Substitutions in an antibody Fv against a bacterial small hydrophilic protein

Target, a small hydrophilic protein from bacteria (residues unprefixed): MSGYSKEKADKLIAQHEANAAKIQQEADDLNTSGGTHPGKNAEVAELERDAQRARDKAAAVKELKKHHGD

Starting Fv (heavy chain H:, light chain L:, each numbered sequentially): VH: QVQLLESGGGLVQPGGSLRLSCAASGFVFEYRFMSWVRQAPGKGLEWVSGINKFDDKTYYADSVKGRFTISRDNSKNTLYLQMNSLRAEDTAVYYCARLGYISKYTWYIDYWGQGTLVTVSS VL: QSVLTQPPSASGTPGQRVTISCSGSSSISGKAAVSWYQQLPGTAPKLLIYKNKYRESGVPDRFSGSKSGTSASLAISGLQSEDEADYYCSAKDSSLNGGVFGGGTKLTVL

Predicted structure:
């Protein structure tokens, strides 16, 4: 298991959470842009699903940290 | 402030190879489907290749299958097109393209790079 | 491979409405969503319309799209000189996980 480190895991969690926040901001911006897009159309829904995927990746690395006793 | 910046075009002989790069910024690159689209001088647009999110599936037009390889490096926010066994008909401006929402019935490009010219000539 | 057919050219005078057609072969189902791109001389294409009728952010309201069956149309009302460009339609290729483009329409503003 030479590939695991707490510092590497912490950095990856931070990256996934940053990705989630950026994608959620894109979804919020699209949803509130003035009048040119239907409300909750498929594009907003896909962005929100991707934000959730990034949050799930962060959660998976948090579980890996727990498995290694960190 | 999405930006796609292609590089690596140039003059190459038939049978030669060339690698194109596309530097992406302003969005979370690994979460977007990407494509290459080309335009021969004075001609229309032709889709060349696509790669899905996270780098697990690639797709090719029949005209380039077996000769071109699309890839991505998500840590560098960079899309690549390795072009081998180049032919005169591959001469074109090559555009890096970010896809919008993809589904069973939906395919569209929401951002285009400015393109890089590849000339295949002896 | 799938074919999208566009007229090779179209023209109009300032203030007029012009339409550009895009019709598909059997490989474009009645459900396939059409997108439209503008290419100004010497520049990269830009998305105008996606999913048949929705304008991309920043595209003027005088651009509109519609689709009926395997035939789609881009309409430009209040034609202006800066609308002189090449226009391409596109849709998903049912046999590939990629797109197909129409041959393009050169719009001249007289």
């Amino acid at each position: 298991m030479s590939g695991y480190s707490k510092e590497k895991a912490d950095k990856l969690i931070a990256q996934h959470e940053a990705n989630a926040a950026k994608i959620q901001q894109e979804a919020d911006d699209l949803n509130t842009s003035g009048g040119t897009h239907p409300g909750k159309n498929a594009e907003v829904a896909e962005l929100e699903r991707d934000a959730q995927r990034a949050r799930d990746k962060a959660a998976a690395v948090k579980e890996l940290k727990k498995h290694h006793g960190d | 402030q999405v930006q796609l910046l292609e590089s690596g075009g140039g003059l190459v002989q038939p049978g030669g190879s060339l690698r194109l790069s596309c530097a992406a910024s302003g969005f979370v690159f690994e979460y977007r489907f990407m494509s290459w689209v080309r335009q021969a001088p004075g001609k229309g647009l032709e889709w060349v290749s696509g790669i899905n999110k996270f780098d697990d599936k690639t797709y090719y037009a029949d005209s380039v299958k077996g000769r071109f390889t699309i890839s991505r490096d998500n840590s560098k926010n960079t899309l690549y097109l390795q072009m081998n066994s180049l032919r005169a008909e591959d001469t074109a401006v090559y555009y890096c393209a970010r896809l919008g929402y993809i589904s069973k019935y939906t395919w569209y490009i929401d951002y285009w790079g400015q393109g890089t010219l590849v000339t295949v000539s002896s | 491979q799938s074919v999208l057919t566009q007229p090779p050219s179209a023209s109009g005078t300032p203030g007029q409405r012009v339409t550009i057609s895009c019709s598909g072969s059997s490989s474009i189902s009645g459900k396939a969503a059409v997108s439209w791109y503008q290419q100004l001389p010497g520049t990269a294409p830009k998305l105008l319309i996606y999913k048949n009728k929705y304008r991309e952010s920043g595209v003027p309201d005088r651009f509109s799209g519609s689709k009926s069956g395997t035939s789609a149309s881009l309409a430009i009302s209040g034609l202006q000189s800066e609308d002189e460009a090449d226009y391409y339609c596109s849709a998903k290729d049912s046999s590939l996980n990629g797109g197909v483009f129409g041959g393009g329409t050169k719009l001249t503003v007289l």

All structures and binding outcomes here were predicted by computation, and none came from an assay.

Design 1. The starting Fv received H:T106D in CDR-H3, L:Y50R in the framework and L:E56P in CDR-L2. L:Y50 had only grazed target H37 and E43, and the other two had no stable contact. Once these substitutions were made, the predicted interaction was strengthened. L:R50 formed a hydrogen bond with H37 and a salt bridge with E43, while H:D106 sat near the like charge of E43 and L:P56 stayed off the target. H:Y108 lost its hydrogen bond to E43, and H:Y101 shifted from A42 to L47. Pairing arginine with the glutamate was the likeliest gain, though it was not tested alone. This design became the parent.

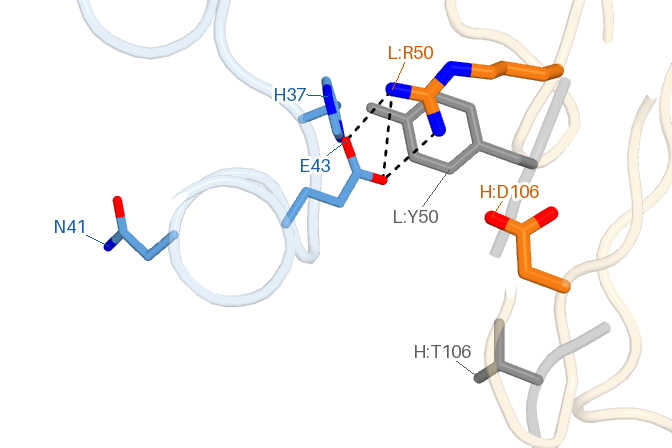
L:Y50R and H:T106D near target H37, N41 and E43, with old side chains gray, new ones orange and target residues blue. In every panel, a dashed line is a polar contact in that particular model; only those that persist from model to model count as bonds in the text.

Design 2. H:E30Y replaced a CDR-H1 glutamate that had a salt bridge with target K57, and L:Y54H replaced a CDR-L2 tyrosine that rested against H37. The predicted affinity, set against the parent, came out far behind. H:Y30 only brushed K57, while L:H54 still lay against H37. A new salt bridge from H:R32 to E26 and a hydrogen bond from L:K51 to the P38 backbone did not compensate. Losing the charge pair with K57 was a plausible cause, although the smaller light-chain ring may have contributed. The parent was kept.

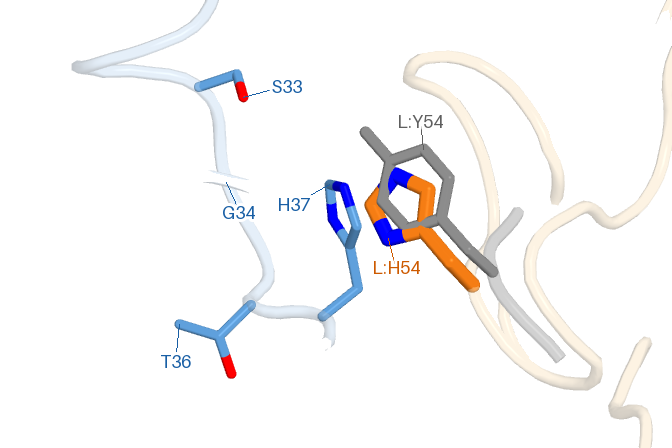
L:Y54H with target S33, G34, T36 and H37.

Design 3. H:F54G in CDR-H2 was combined with L:K53S and L:Y54N. H:F54 had lain against target R53 and L:Y54 against H37, while L:K53 had no lasting contact. Compared with the parent, these substitutions produced looser predicted binding. L:N54 still reached H37, but neither H:G54 nor L:S53 engaged the target. Glycine left nothing to cover the long side chain of R53, which probably accounted for part of the loss. The parent stood.

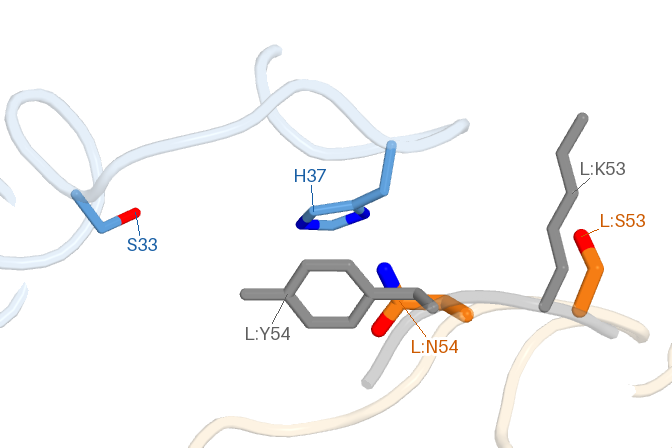
L:Y54N and L:K53S with target S33 and H37.

Design 4. The substitutions were H:Y31E, L:K51R and L:Y54K. H:Y31, in CDR-H1, had nestled among target I23, D50, R53 and A54 and hydrogen-bonded to the A54 backbone. L:K51 had a salt bridge with E43, and both it and L:Y54 touched H37. The prediction was a large regression from the parent. The complex could not be modelled reliably, so the new contacts were unknown. A glutamate would be expected to fit poorly between nonpolar I23 and acidic D50, but the light-chain substitutions could also have been responsible. Nothing was carried forward.

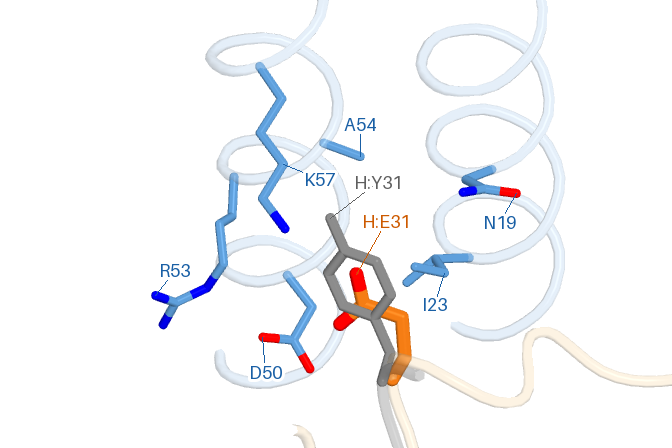
H:Y31E laid onto the parent's pose, with target N19, I23, D50, R53, A54 and K57.

Design 5. H:F54G was paired with the reversion L:R50Y. H:F54 had covered target R53, and L:R50 had bonded to H37 and E43. In this variant, the modelled bond with the target was weaker than in the parent. H:G54 again made no contact. L:Y50 lay against H37 and hydrogen-bonded to it, but could not supply the salt bridge. H:Y108 recovered its hydrogen bond to E43 and H:D106 no longer crowded that residue, while H:Y31 lost its bond to the A54 backbone. The lost charge pair and the uncovered R53 were both reasonable explanations. The parent was unchanged.

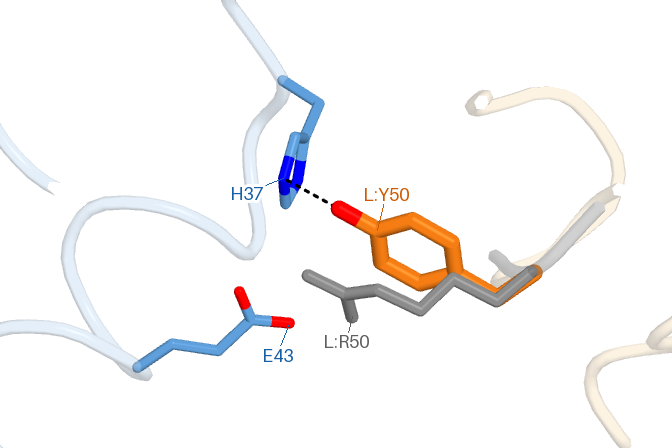
L:R50Y with target H37 and E43.

Design 6. H:Y31F, H:Y101N and L:Y54R exchanged three tyrosines: the one in the target's I23–A54 patch, the CDR-H3 one on L47 and the one on H37. On the prediction, I called this a clear loser for binding, by a wide margin. No trustworthy pose emerged. Phenylalanine lacks the hydroxyl that presumably bonded to the A54 backbone, and asparagine offers L47 little nonpolar surface, but the effects could not be separated. The parent was retained.

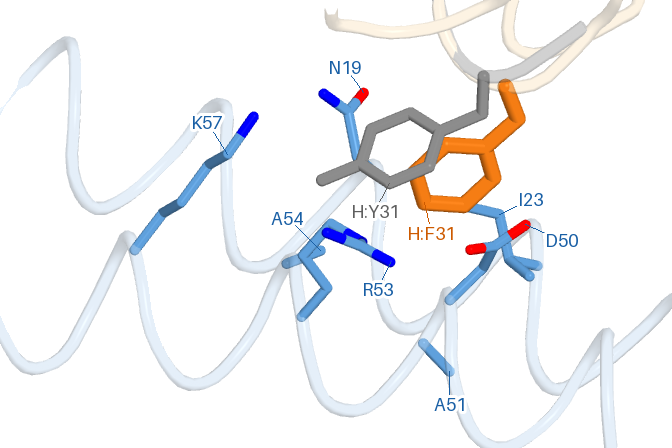
H:Y31F laid onto the parent's pose, with target N19, I23, D50, A51, R53, A54 and K57.

Design 7. H:G26L, H:Y31Q and H:F54W were made together. H:G26, in CDR-H1, had skimmed target K22, H:Y31 had filled the patch around I23 and A54, and H:F54 had met R53. With these in place, the predicted interaction was severely undermined. The Fv found no dependable placement on the target. Glutamine can hydrogen-bond but lacks a broad ring face, which may have mattered here, as may the added bulk at the other two sites. The parent stayed.

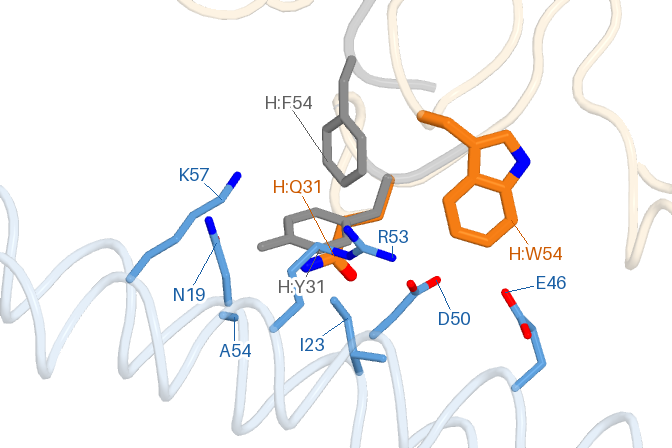
H:Y31Q and H:F54W laid onto the parent's pose, with target N19, I23, E46, D50, R53, A54 and K57.

Design 8. H:Y31K and H:F54Y altered two rings that both touched target R53, the first also contacting I23, D50 and A54. Computed affinity came out well behind that of the parent. The binding geometry was again uncertain. Lysine might have paired with D50, but it would also have brought positive charge near R53 and K57 and given up the ring packing. The share due to H:Y54 was unknown. Neither substitution was kept.

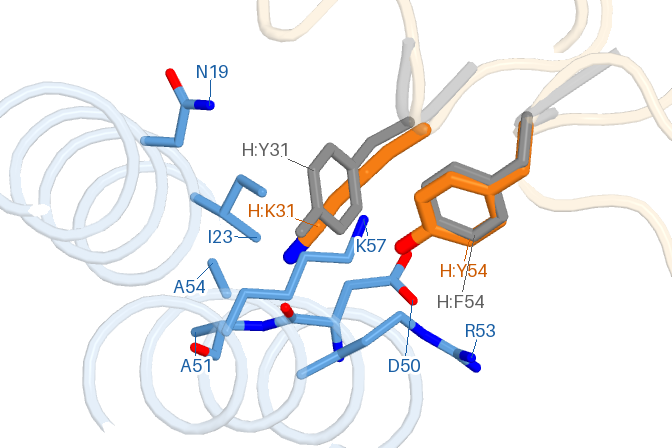
H:Y31K and H:F54Y laid onto the parent's pose, with target N19, I23, D50, A51, R53, A54 and K57.

Design 9. The substitutions were H:R32K, H:Y101G and L:Y54E. H:R32 had made marginal contact with target E26, H:Y101 had leaned on L47, and L:Y54 on H37. Relative to the parent, they produced much looser predicted binding. H:K32 gained a salt bridge with E26, but H:G101 made no contact, L:E54 lay against T36 instead of H37, and H:Y31 lost its backbone hydrogen bond. An exposed salt bridge was probably poor compensation for removing two packed rings. The parent was kept.

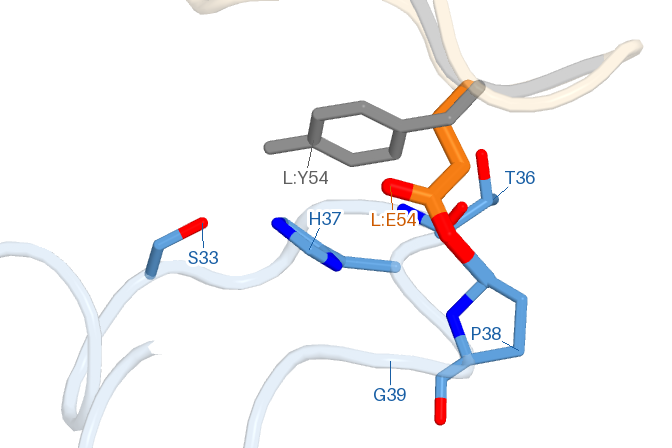
L:Y54E with target S33, T36, H37, P38 and G39.

Design 10. H:G26E replaced the glycine at the edge of target K22, and L:Y54T replaced the tyrosine on H37. The computed result was a steep regression from the parent. No credible complex was obtained, so any pairing of H:E26 with K22 went unseen. Threonine may have been too short to cover H37, or CDR-H1 may have needed the backbone freedom of glycine. The parent stood.

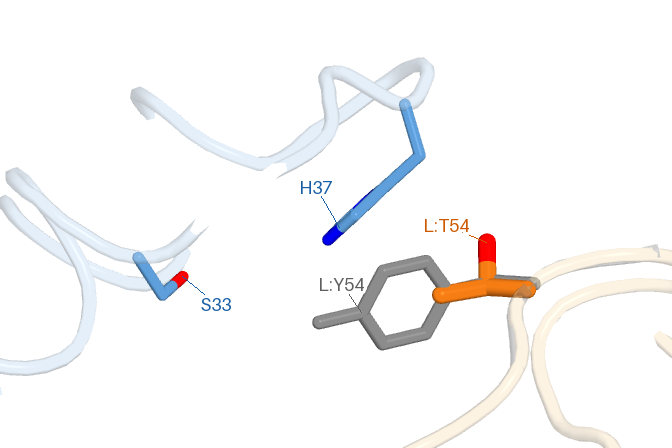
L:Y54T laid onto the parent's pose, with target S33 and H37.

Design 11. H:Y101H, H:I102G and H:Y105D all fell in CDR-H3. Of the old residues, only H:Y101 had a persistent contact, with target L47. In this variant, the predicted bond with the target was stronger than in the parent. H:H101 kept the L47 contact and added a hydrogen bond to E26, and the backbone of H:G102 hydrogen-bonded to E46. H:D105 stayed clear, and H:F54 gained contact with D50. A smaller polar ring seemed to suit a leucine flanked by glutamates, and glycine may have let the loop approach, though no substitution was isolated. This design became the parent.

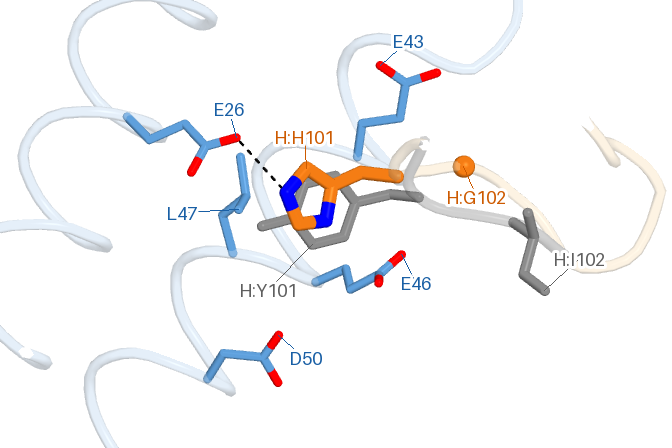
H:Y101H and H:I102G with target E26, E43, E46, L47 and D50.

Design 12. H:F54L replaced the ring on target D50 and R53, and H:G102L replaced the glycine whose backbone bonded to E46. I called the pair a predicted winner for binding the target. H:L102 gave up that hydrogen bond but settled against A42, E43 and E46, and H:L54 kept contact with R53. L:K51 lost its contacts with H37 and E43, H:Y31 left R53, and H:K53 came near that arginine's like charge. Leucine covering the alanine and the nonpolar stems of the glutamates probably outweighed these costs, although H:F54L may have helped too. This design became the parent.

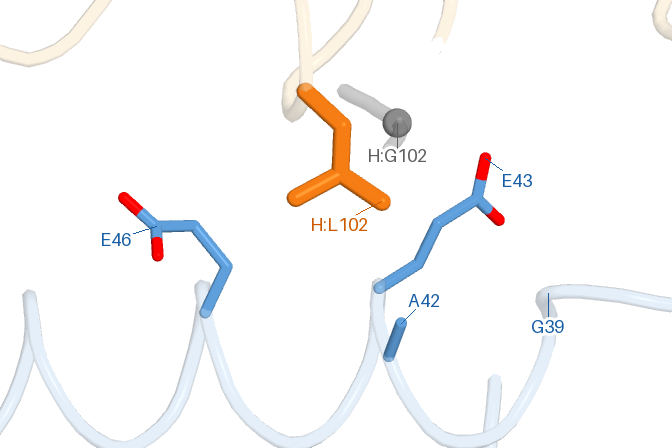
H:G102L with target G39, A42, E43 and E46.

Design 13. H:Y31K was combined with L:R50K and L:Y54N. H:Y31 had contacted target I23, D50 and A54, L:R50 had bonded to H37 and E43, and L:Y54 had lain across H37 and P38. Once these were made, the modelled interaction was greatly undermined. The pose was too uncertain to read. L:K50 preserved the charge but not arginine's reach, and two tyrosine rings were gone, so both ends of the interface may have suffered. The parent was retained.

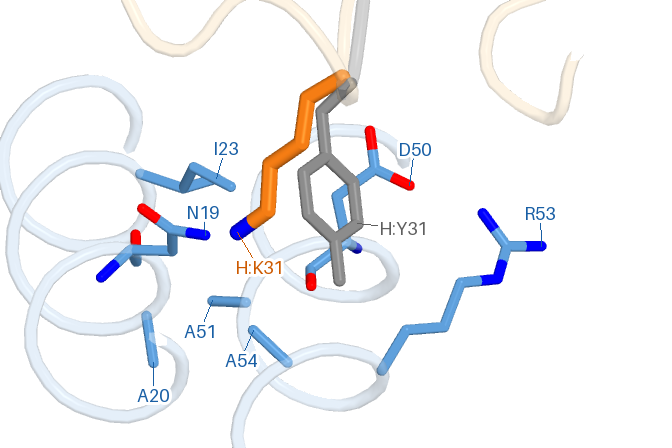
H:Y31K laid onto the parent's pose, with target N19, A20, I23, D50, A51, R53 and A54.

Design 14. H:Y31I replaced the tyrosine on target I23, D50 and A54, and H:D106K reversed a charge that had sat close to E43. Predicted affinity came out far behind the parent's. Although lysine might have been expected to complement E43, no reliable complex formed in the model. Isoleucine offered neither a flat ring nor a hydroxyl, suggesting that hydrophobicity alone was insufficient, but H:K106 could also have disturbed CDR-H3. The parent stayed.

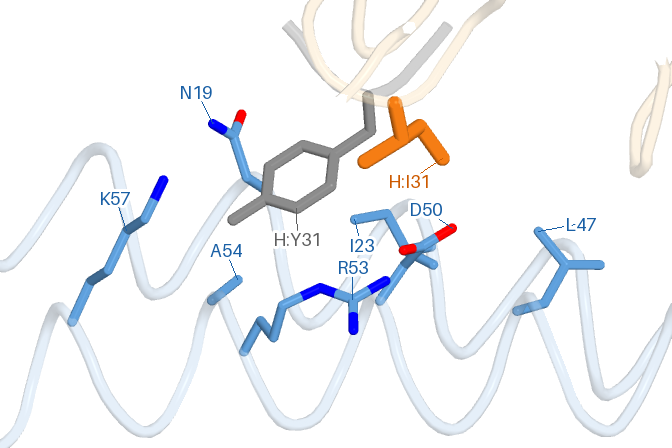
H:Y31I with target N19, I23, L47, D50, R53, A54 and K57.

Design 15. H:Y31F removed the hydroxyl from the tyrosine bonded to the target's A54 backbone, and H:H101Y restored the original residue against L47. Compared with the parent, the pair produced much looser computed binding. H:F31 lay against I23, D50, R53 and A54 without the hydrogen bond. H:Y101 still met L47, but H:L102 lost its hold on A42, E43 and E46. The missing hydroxyl and displacement of the neighboring leucine by the larger ring were both plausible causes. Neither substitution was kept.

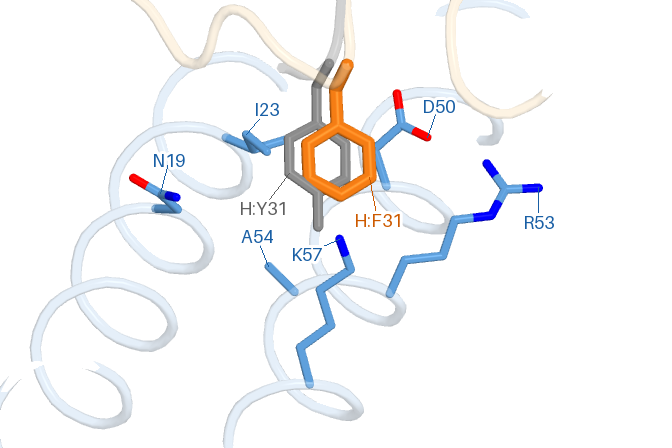
H:Y31F with target N19, I23, D50, R53, A54 and K57.

Design 16. H:L54Y replaced the leucine on target R53, and L:Y54R replaced the tyrosine on H37 and P38. The prediction was a major regression from the parent. H:Y54 kept R53 and hydrogen-bonded to D50, L:R54 hydrogen-bonded to H37 and the P38 backbone, and the H:G26 backbone bonded to K22. However, L:R50 lost its bond to H37 and L:K51 left P38. The contacts did not explain so large a drop, though exposed hydrogen bonds often gain little over those made with water. The parent stood.

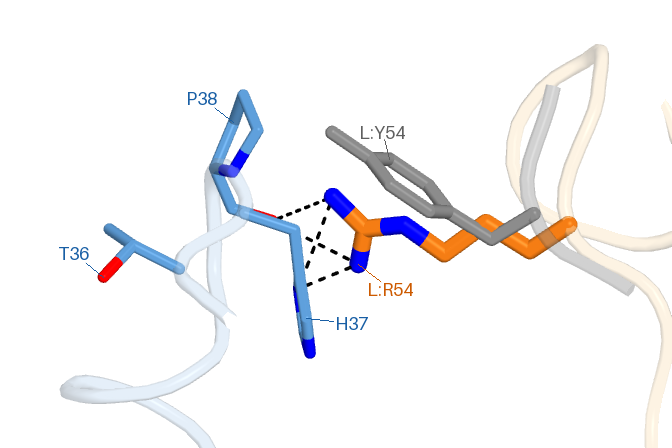
L:Y54R with target T36, H37 and P38.

Design 12 was the best overall, with a confidently modelled interface and far better predicted binding than the starting Fv. It carried H:F54L, H:Y101H, H:I102L, H:Y105D, H:T106D, L:Y50R and L:E56P.

Final sequence: VH: QVQLLESGGGLVQPGGSLRLSCAASGFVFEYRFMSWVRQAPGKGLEWVSGINKLDDKTYYADSVKGRFTISRDNSKNTLYLQMNSLRAEDTAVYYCARLGHLSKDDWYIDYWGQGTLVTVSS VL: QSVLTQPPSASGTPGQRVTISCSGSSSISGKAAVSWYQQLPGTAPKLLIRKNKYRPSGVPDRFSGSKSGTSASLAISGLQSEDEADYYCSAKDSSLNGGVFGGGTKLTVL

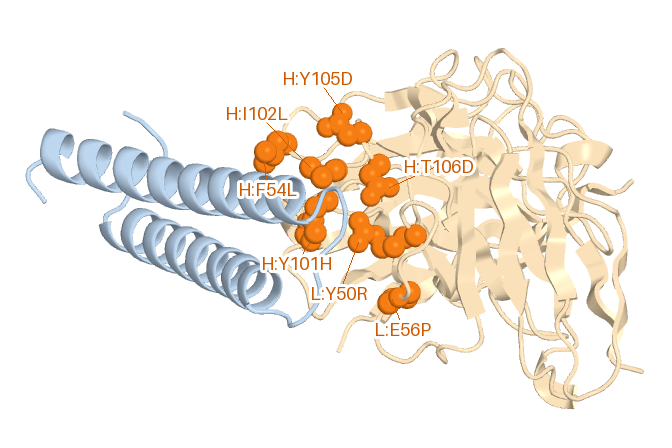
The whole final complex, with the target pale blue, the binder pale orange and side chains that differ from the start as orange spheres.

The predictions favored a binder that covered the nonpolar patches on the target's helices and paired with the charges around them. Tyrosine was preferred at H:31, with its ring on I23, D50 and A54 and a hydrogen bond to the A54 backbone. Histidine at H:101 suited L47, leucine at H:102 covered A42, E43 and E46, and leucine at H:54 served for R53. At the target loop, the favored residues were arginine at L:50, linking H37 and E43, and tyrosine at L:54, across H37 and P38. H:E30 paired with K57. H:V28 on N19, K22 and I23, and H:K53 paired with E46 and D50, also carried the interface but were never varied.

The predictions disfavored every design that replaced H:Y31 or L:Y54, put glycine at H:54 or H:101, or gave up the charge at H:30 or L:50. They also gave no support to trading packed side chains for extra polar contacts. Because substitutions always came in groups, each of these preferences remained an inference.